The target is the short subunit dehydrogenase from Muricomes intestini, possibly just one domain of it.

Target sequence: MKTMLIAGAGKGLGLSLAKAFGKEGFQIALIARNEEKLQSMVKELQDQGIEASYYPADLTKKEAVENAVADIKEKYGSIDVLELSPVPTTAPPRHSGECYGGKCYGAL

Starting antibody Fv, numbered sequentially along each chain: VH: EVQLQESGPSLVKPSQTLSLTCSVTGDSITSNYASWIRKFPGNKLEYMGYINYSGFTYYHPSLKSRISITRDTSKNQHYLQLSSVTTEDTATYYCANRHLQYWGEGTLVTVSA VL: DIVLTQSPATLSVTPGDSVSLSCRASQSVGIDIHWYQQKSHESPRLLIKYISKSVSGIPSRFSGSGSGTDFTLSINSVETEDFGMYFCQQSQYSPSTFGGGTKLEIK

A model of the two together, with the target as the first chain:
Amino acid sequence: MKTMLIAGAGKGLGLSLAKAFGKEGFQIALIARNEEKLQSMVKELQDQGIEASYYPADLTKKEAVENAVADIKEKYGSIDVLELSPVPTTAPPRHSGECYGGKCYGAL
Amino acid sequence: EVQLQESGPSLVKPSQTLSLTCSVTGDSITSNYASWIRKFPGNKLEYMGYINYSGFTYYHPSLKSRISITRDTSKNQHYLQLSSVTTEDTATYYCANRHLQYWGEGTLVTVSA
Amino acid sequence: DIVLTQSPATLSVTPGDSVSLSCRASQSVGIDIHWYQQKSHESPRLLIKYISKSVSGIPSRFSGSGSGTDFTLSINSVETEDFGMYFCQQSQYSPSTFGGGTKLEIK
Repeated sequence: MKTMLIAGAGKGLGLSLAKAFGKEGFQIALIARNEEKLQSMVKELQDQGIEASYYPADLTKKEAVENAVADIKEKYGSIDVLELSPVPTTAPPRHSGECYGGKCYGAL
Repeated sequence: EVQLQESGPSLVKPSQTLSLTCSVTGDSITSNYASWIRKFPGNKLEYMGYINYSGFTYYHPSLKSRISITRDTSKNQHYLQLSSVTTEDTATYYCANRHLQYWGEGTLVTVSA
Repeated sequence: DIVLTQSPATLSVTPGDSVSLSCRASQSVGIDIHWYQQKSHESPRLLIKYISKSVSGIPSRFSGSGSGTDFTLSINSVETEDFGMYFCQQSQYSPSTFGGGTKLEIK
């Protein structure tokens, strides 16, 4: 079974993507700061028969993200799809391997 | 191998604050949840709460007004404080890691005048 | 909070019997059901994680199954060292919760 990680998940686009991939048989892992929102999102996914879990973490801290990823791998084995929900900004949408404002984002 | 050990007083008077320490060896607490669980007389287990690797805490709703879970990463220790204790807080207290694979030995705390 | 109801409260068996212990959740908890054994004067011991995943050092006679809200710990051919308390736990929602336990005792 494949696993999708959504970092910065919210009830808008993040939840919609989680439902779409979950209906395709993906396990869903959600990382964000707000535990109450995360619990609500996971419950909604579970009510639709989708396997999902949440991981409260400060996404601005590399170590916190690494620990959350380690927890996801312990439970689900692997991460096959990564989605980074953008912070509400004027920044352009992310592309894999893309440079943004002169800075390249190769690791994510 | 990861080892956990609880320490603190075995007897606490009502209305005082129960303070326990969990000392961790064989792993760093910065990469783990730090969980506290208690077992009442009669074999009832209660998950009291945790502090995760981001420092976010969650507490059992019945304890929310009285509980604090903290850590000191330089000492590789985490702590439980439970204020305003009553005889109903008499239990064996365990600390554990994030997956509850490793548990401390437990420490019996009796709340009595 | 998620309530886990374990049944039976006590199960009396003869060594060599095969048994099943029940854990029922008040709502879906995904795959976050774990099983523990606790013998007298010992700390709980993790037997099974994530419904059915084996734990290193645990005899293969222990197995887990279930889905939705109904979960089972099975012990094939109970041995004398297996008598004690058994607890299920959910860790999907904080705080994690435990069932009331099943005592496995010699008949």

The structures and binding effects described here, however plausible, were computed rather than measured.

The first trial put asparagine in place of heavy-chain His99, and the resulting complex was likely no tighter or looser than with the starting design. In CDR-H3, the histidine had rested against the target's Glu74, which the smaller asparagine only grazed. Elsewhere, light-chain Tyr93 gained a hydrogen bond to the target's Gln46. The starting design remained the running best.

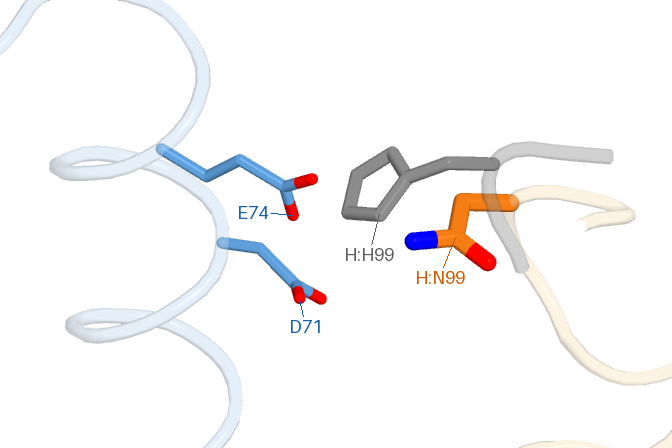
Asparagine (orange) in place of heavy-chain His99 (gray), with the target's Asp71 and Glu74 (blue). Throughout, dashed lines are the polar contacts of just the one model drawn; the text goes by what most predictions agree on, which may be fewer bonds.

Next came a variant with asparagine in place of both light-chain Asp32 and Tyr50, which was predicted to bind less tightly than the running best. Asp32, in CDR-L1, had formed a salt bridge with the target's Lys75, though it also sat near the like-charged Glu51. Tyr50, in CDR-L2, had packed against the same lysine. Removing both charge and ring may have left Lys75 poorly held, but the variant had no reliable pose to inspect.

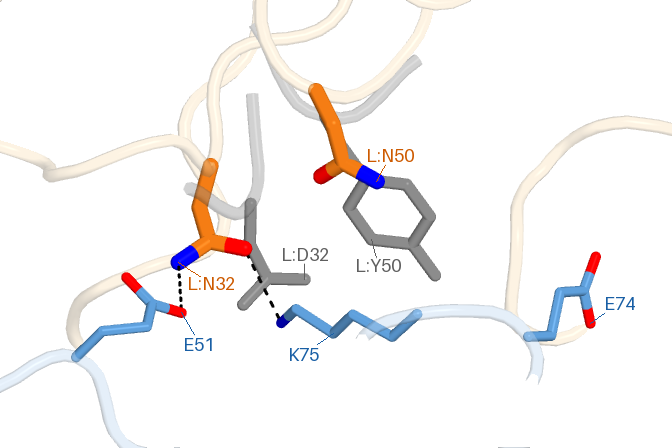
Asparagines in place of light-chain Asp32 and Tyr50, with the target's Glu51, Glu74 and Lys75.

With tyrosine in place of heavy-chain Thr57 and histidine in place of light-chain Gly30, the binder was expected to grip worse. The threonine had only brushed the target's Glu35, and the glycine its Gln46 and Glu51. Larger side chains might have crowded the interface, but no convincing pose emerged, and neither substitution could be blamed alone.

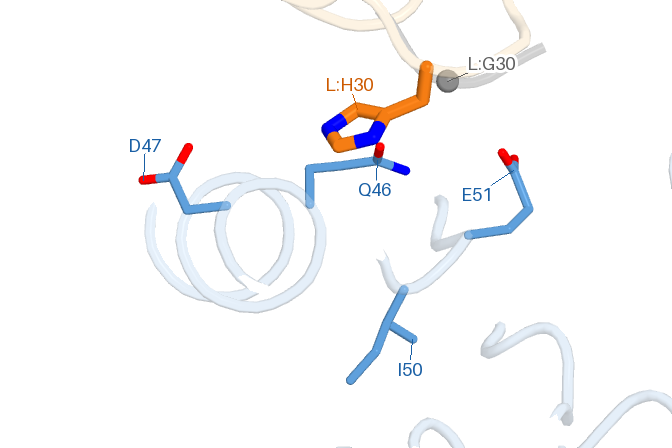
Histidine in place of light-chain Gly30, laid onto the earlier design's pose, with the target's Gln46, Asp47, Ile50 and Glu51.

When isoleucine went in place of heavy-chain Thr30 and asparagine in place of heavy-chain Tyr53, predicted binding held about steady. The backbone hydrogen bond from position 30 to the target's Asn67 disappeared. Tyr53 had packed on the target's Asn67 and Ala68 and hydrogen-bonded to Asp71, whereas the asparagine lay against Glu63. Other CDR-H2 contacts with the target's Glu35 and Pro56 also went, while light-chain Tyr93 gained a bond to Gln46. The contacts did not explain why so much loss cost so little, and the pair was not kept.

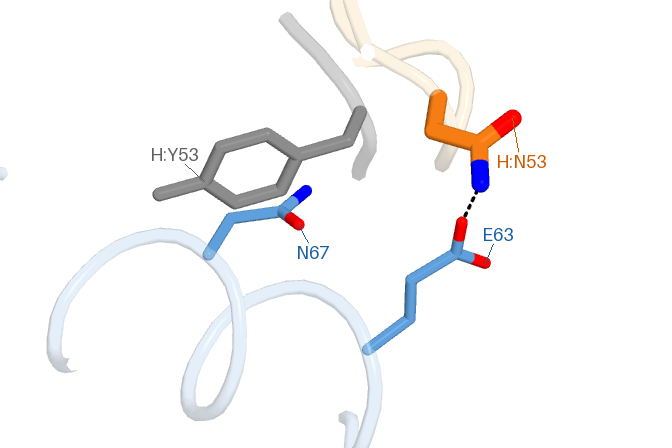
Asparagine in place of heavy-chain Tyr53, with the old binder laid onto the new pose beside the target's Glu63 and Asn67.

By the model's reckoning, phenylalanine in place of heavy-chain Tyr58 made about as good a binder as the running best. Either ring packed against the target's Glu35, suggesting that the hydroxyl added little. The tyrosine stayed.

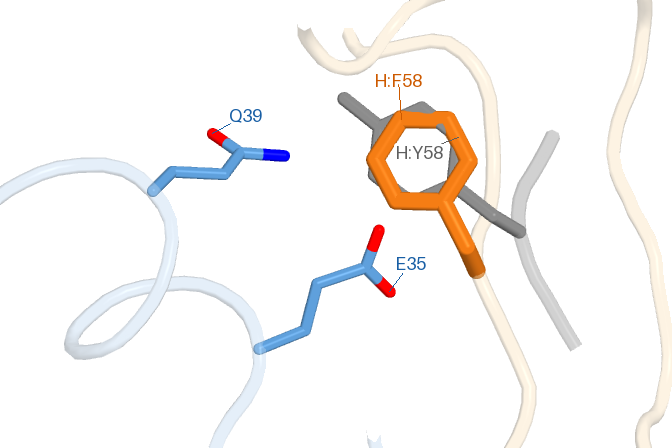
Phenylalanine in place of heavy-chain Tyr58, with the target's Glu35 and Gln39.

The complex bearing glutamine in place of light-chain Tyr50 was likely looser than with the running best. As in the earlier variant with an amide here, the pose was uncertain. An aromatic ring offers a broad surface to a lysine's hydrocarbon stem, and glutamine probably could not cover the target's Lys75 in the same way.

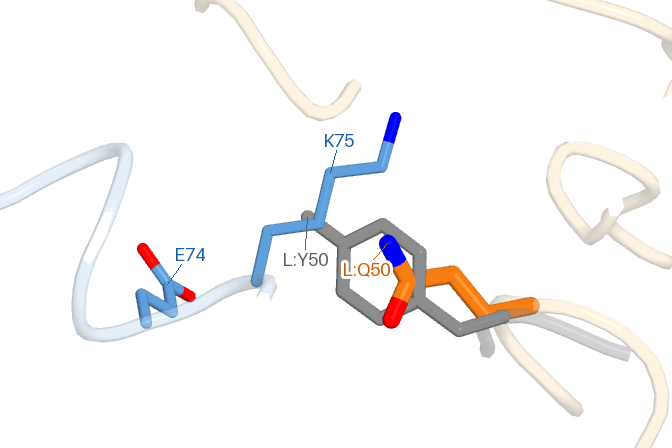
Glutamine in place of light-chain Tyr50, with the target's Glu74 and Lys75.

A variant with arginine in place of light-chain Lys53 and methionine in place of light-chain Ser94 was predicted to bind more tightly, and became the running best. In CDR-L2, the lysine had hydrogen-bonded to the backbone of the target's Lys75; arginine, with its broad guanidinium group, reached the backbone of Glu74 as well. In CDR-L3, methionine gave up serine's hydrogen bonds to the target's Glu35 and Tyr54 and made only faint contact. Light-chain Tyr93 also gained a bond to the target's Gln46, while light-chain Ile31 left Tyr76. Arginine looked the likelier contributor, but it was not tested alone.

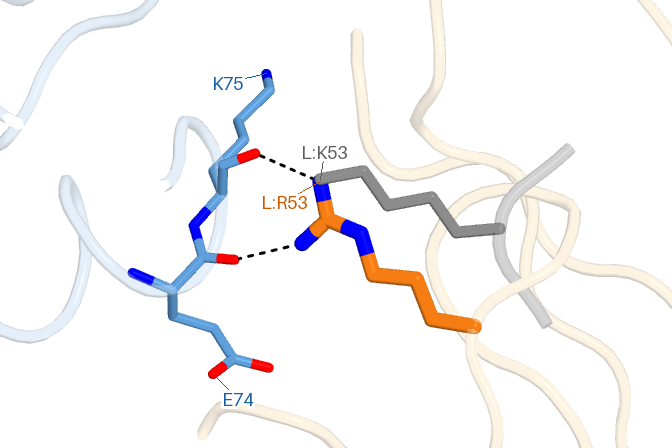
Arginine in place of light-chain Lys53, with the target's Glu74 and Lys75.

With tyrosine in place of heavy-chain Arg98 and histidine in place of light-chain Met94, the modelled grip was worse. Tyrosine still packed on the target's Asp71 but could not reproduce arginine's salt bridge. Histidine hydrogen-bonded to the target's Glu35 and Tyr54 and packed on Gln39, while light-chain Gln92 lost its bond to Lys75. The missing charge pair may have outweighed the new contacts.

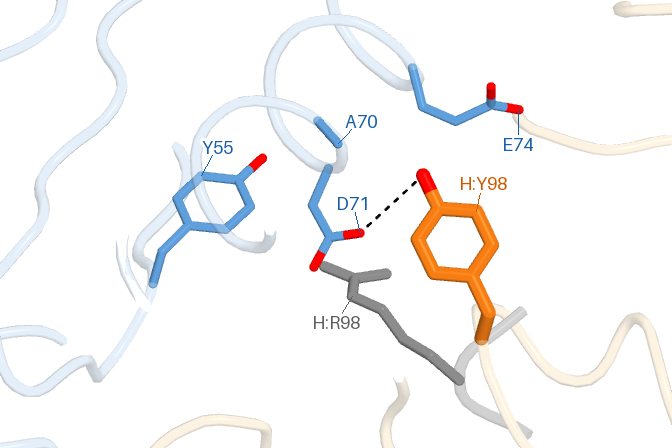
Tyrosine in place of heavy-chain Arg98, with the target's Tyr55, Ala70, Asp71 and Glu74.

When asparagine was tried in place of light-chain Asp32 on its own, binding was expected to weaken. The salt bridge to the target's Lys75 became an ordinary hydrogen bond, and light-chain Gln92 again lost its hold on that lysine. Attraction to Lys75 was apparently worth more than relief from the repulsion with the target's Glu51.

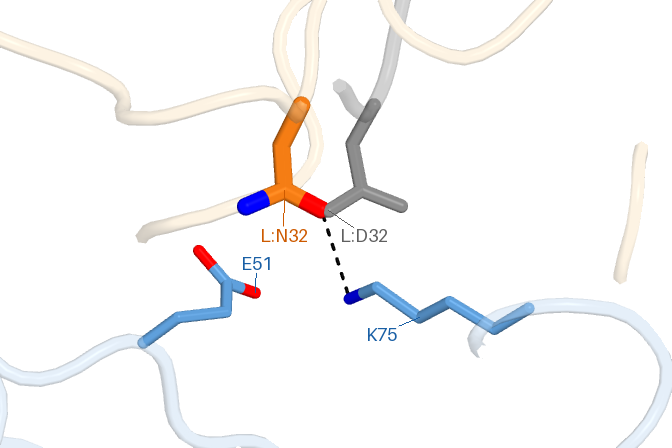
Asparagine in place of light-chain Asp32, with the target's Glu51 and Lys75.

Asparagine in place of heavy-chain His99 then returned, and by the model's reckoning it made a stronger binder than the running best. Here the histidine had only skimmed the target's Asp71 and Glu74. Asparagine made no lasting contact, but light-chain Tyr50 gained a hydrogen bond to the target's Glu74. The benefit may have been indirect and dependent on the surrounding residues, since the same substitution had been neutral earlier. It was carried forward.

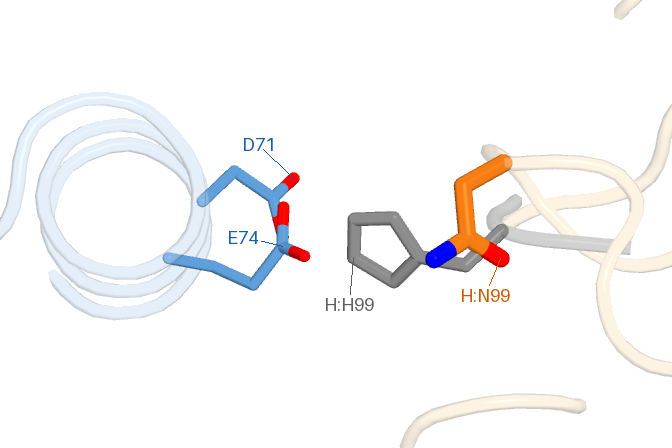
Asparagine in place of heavy-chain His99, with the target's Asp71 and Glu74.

The complex with tyrosine in place of heavy-chain Ile29 was likely tighter, and it became the running best. This CDR-H1 isoleucine had packed only on the target's Asn67. Tyrosine extended along the helix to Ala70 and Asp71 and hydrogen-bonded to the latter, so a ring with a polar tip seemed to suit this surface. Heavy-chain Ser28 gained a bond to the target's Glu63 and light-chain Tyr93 packed on Val42, though heavy-chain Tyr58 came away from Glu35.

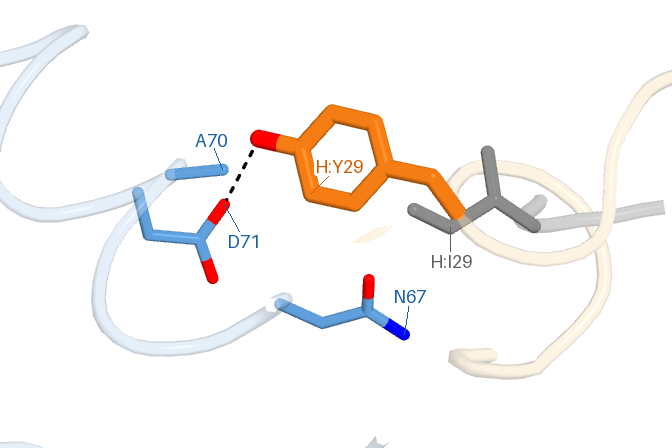
Tyrosine in place of heavy-chain Ile29, with the target's Asn67, Ala70 and Asp71.

The variant with glutamine in place of light-chain Arg53 and valine in place of light-chain Met94 was predicted to bind less tightly. Glutamine lost arginine's hydrogen bonds to the backbone of the target's Glu74 and Lys75. Valine, like methionine, only skirted the target's Glu35, Gln39 and Tyr54, which pointed to the arginine as the more probable loss.

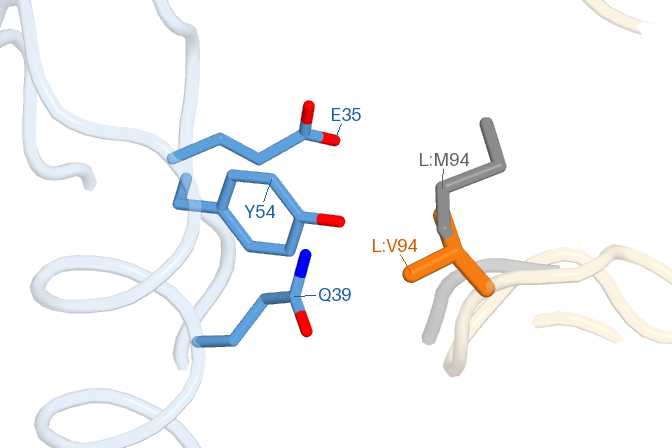
Valine in place of light-chain Met94, with the target's Glu35, Gln39 and Tyr54.

With aspartate in place of heavy-chain Tyr29, the computed grip was far worse. The ring's packing and hydrogen bond vanished, leaving slight contact with the target's Asn67, and heavy-chain Ser28 lost its bond to Glu63. Aspartate was probably too short to cover the helix, and its charge a poor match for that acidic surface.

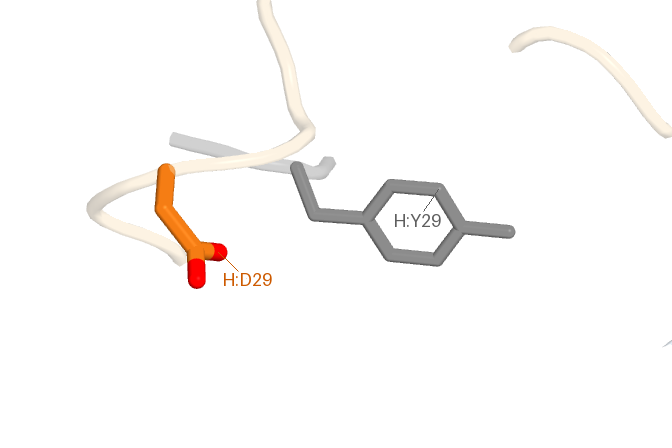
Aspartate in place of heavy-chain Tyr29, with the old binder laid onto the new pose and no target residue near enough to draw.

When leucine went in place of heavy-chain Phe56, threonine in place of light-chain Ile31 and phenylalanine in place of light-chain Tyr93, predicted binding strengthened. Leucine kept the packing on the target's Arg33, Pro56 and Ala57 but not Asp58, and threonine largely withdrew from Glu51 and Lys75. Phe93 spread beyond the target's Val42 and Lys43 to Gln39 and Gln46. Heavy-chain Tyr50 gained packing on the target's Glu35, the backbone of light-chain Met94 bonded to Gln39, and light-chain Asp32 no longer sat close to Glu51. Broader packing and less repulsion may both have helped, though no substitution could be credited alone. All three entered the running best.

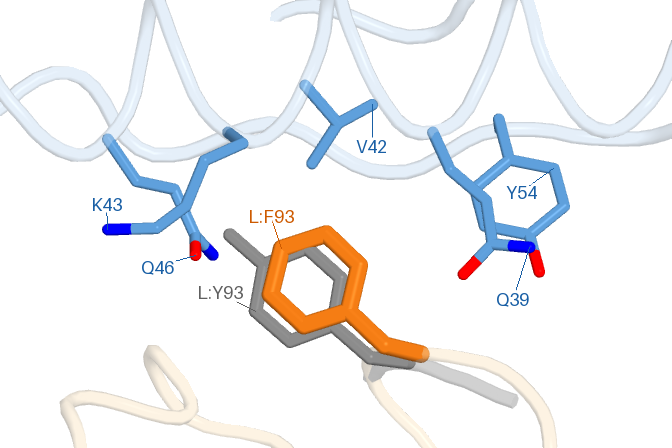
Phenylalanine in place of light-chain Tyr93, with the target's Gln39, Val42, Lys43, Gln46 and Tyr54.

By the model's reckoning, alanine in place of heavy-chain Ser54 made a far weaker binder. This CDR-H2 serine had nestled against the target's Ala57 and Asp58, hydrogen-bonding to the backbone of Asp58 and, through its own backbone, to Lys61. Alanine kept none of this and only grazed the target's Ala64, while light-chain Arg53 lost its packing on Lys75. The small hydroxyl seemed to anchor the whole loop.

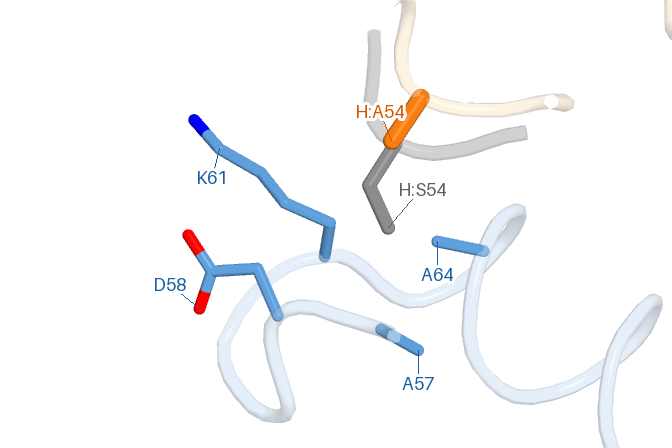
Alanine in place of heavy-chain Ser54, with the target's Ala57, Asp58, Lys61 and Ala64.

The best design overall carried heavy-chain Tyr29, Leu56 and Asn99 with light-chain Thr31, Arg53, Phe93 and Met94. It was predicted to bind far better than the start, with a confidently modelled interface.

Final sequence: VH: EVQLQESGPSLVKPSQTLSLTCSVTGDSYTSNYASWIRKFPGNKLEYMGYINYSGLTYYHPSLKSRISITRDTSKNQHYLQLSSVTTEDTATYYCANRNLQYWGEGTLVTVSA VL: DIVLTQSPATLSVTPGDSVSLSCRASQSVGTDIHWYQQKSHESPRLLIKYISRSVSGIPSRFSGSGSGTDFTLSINSVETEDFGMYFCQQSQFMPSTFGGGTKLEIK

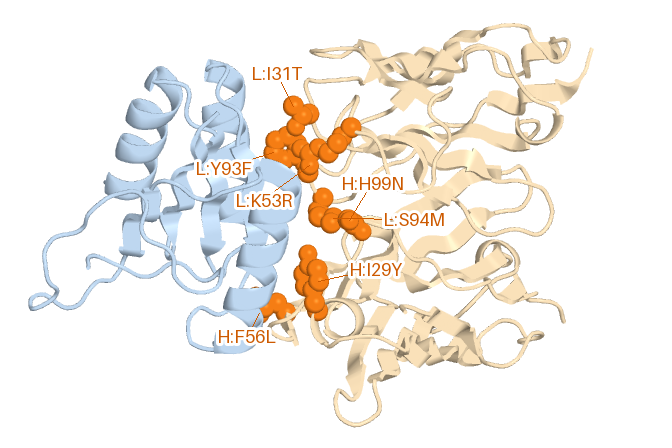
The final complex, with the target in pale blue, the binder in pale orange and side chains that differ from the start as orange spheres.

Against this target, the predictions favored a firm hold on the helix running from Glu63 to Lys75. Its Asp71 was best met by a tyrosine at heavy-chain 29 and a positive arginine at heavy-chain 98. Its Glu74 and Lys75 suited a negative aspartate at light-chain 32, an aromatic ring at light-chain 50 and a long hydrogen-bond donor such as arginine at light-chain 53. Away from that helix, the target's loop around Asp58 called for serine's hydroxyl at heavy-chain 54, and the surface around Val42 accommodated a ring at light-chain 93.

The predictions argued against neutralizing the salt bridges to the target's Asp71 and Lys75, putting an amide at light-chain 50, placing a short acid at heavy-chain 29 or stripping the hydroxyl from heavy-chain 54. More tentatively, they also disfavored adding bulk at heavy-chain 57 and light-chain 30 together.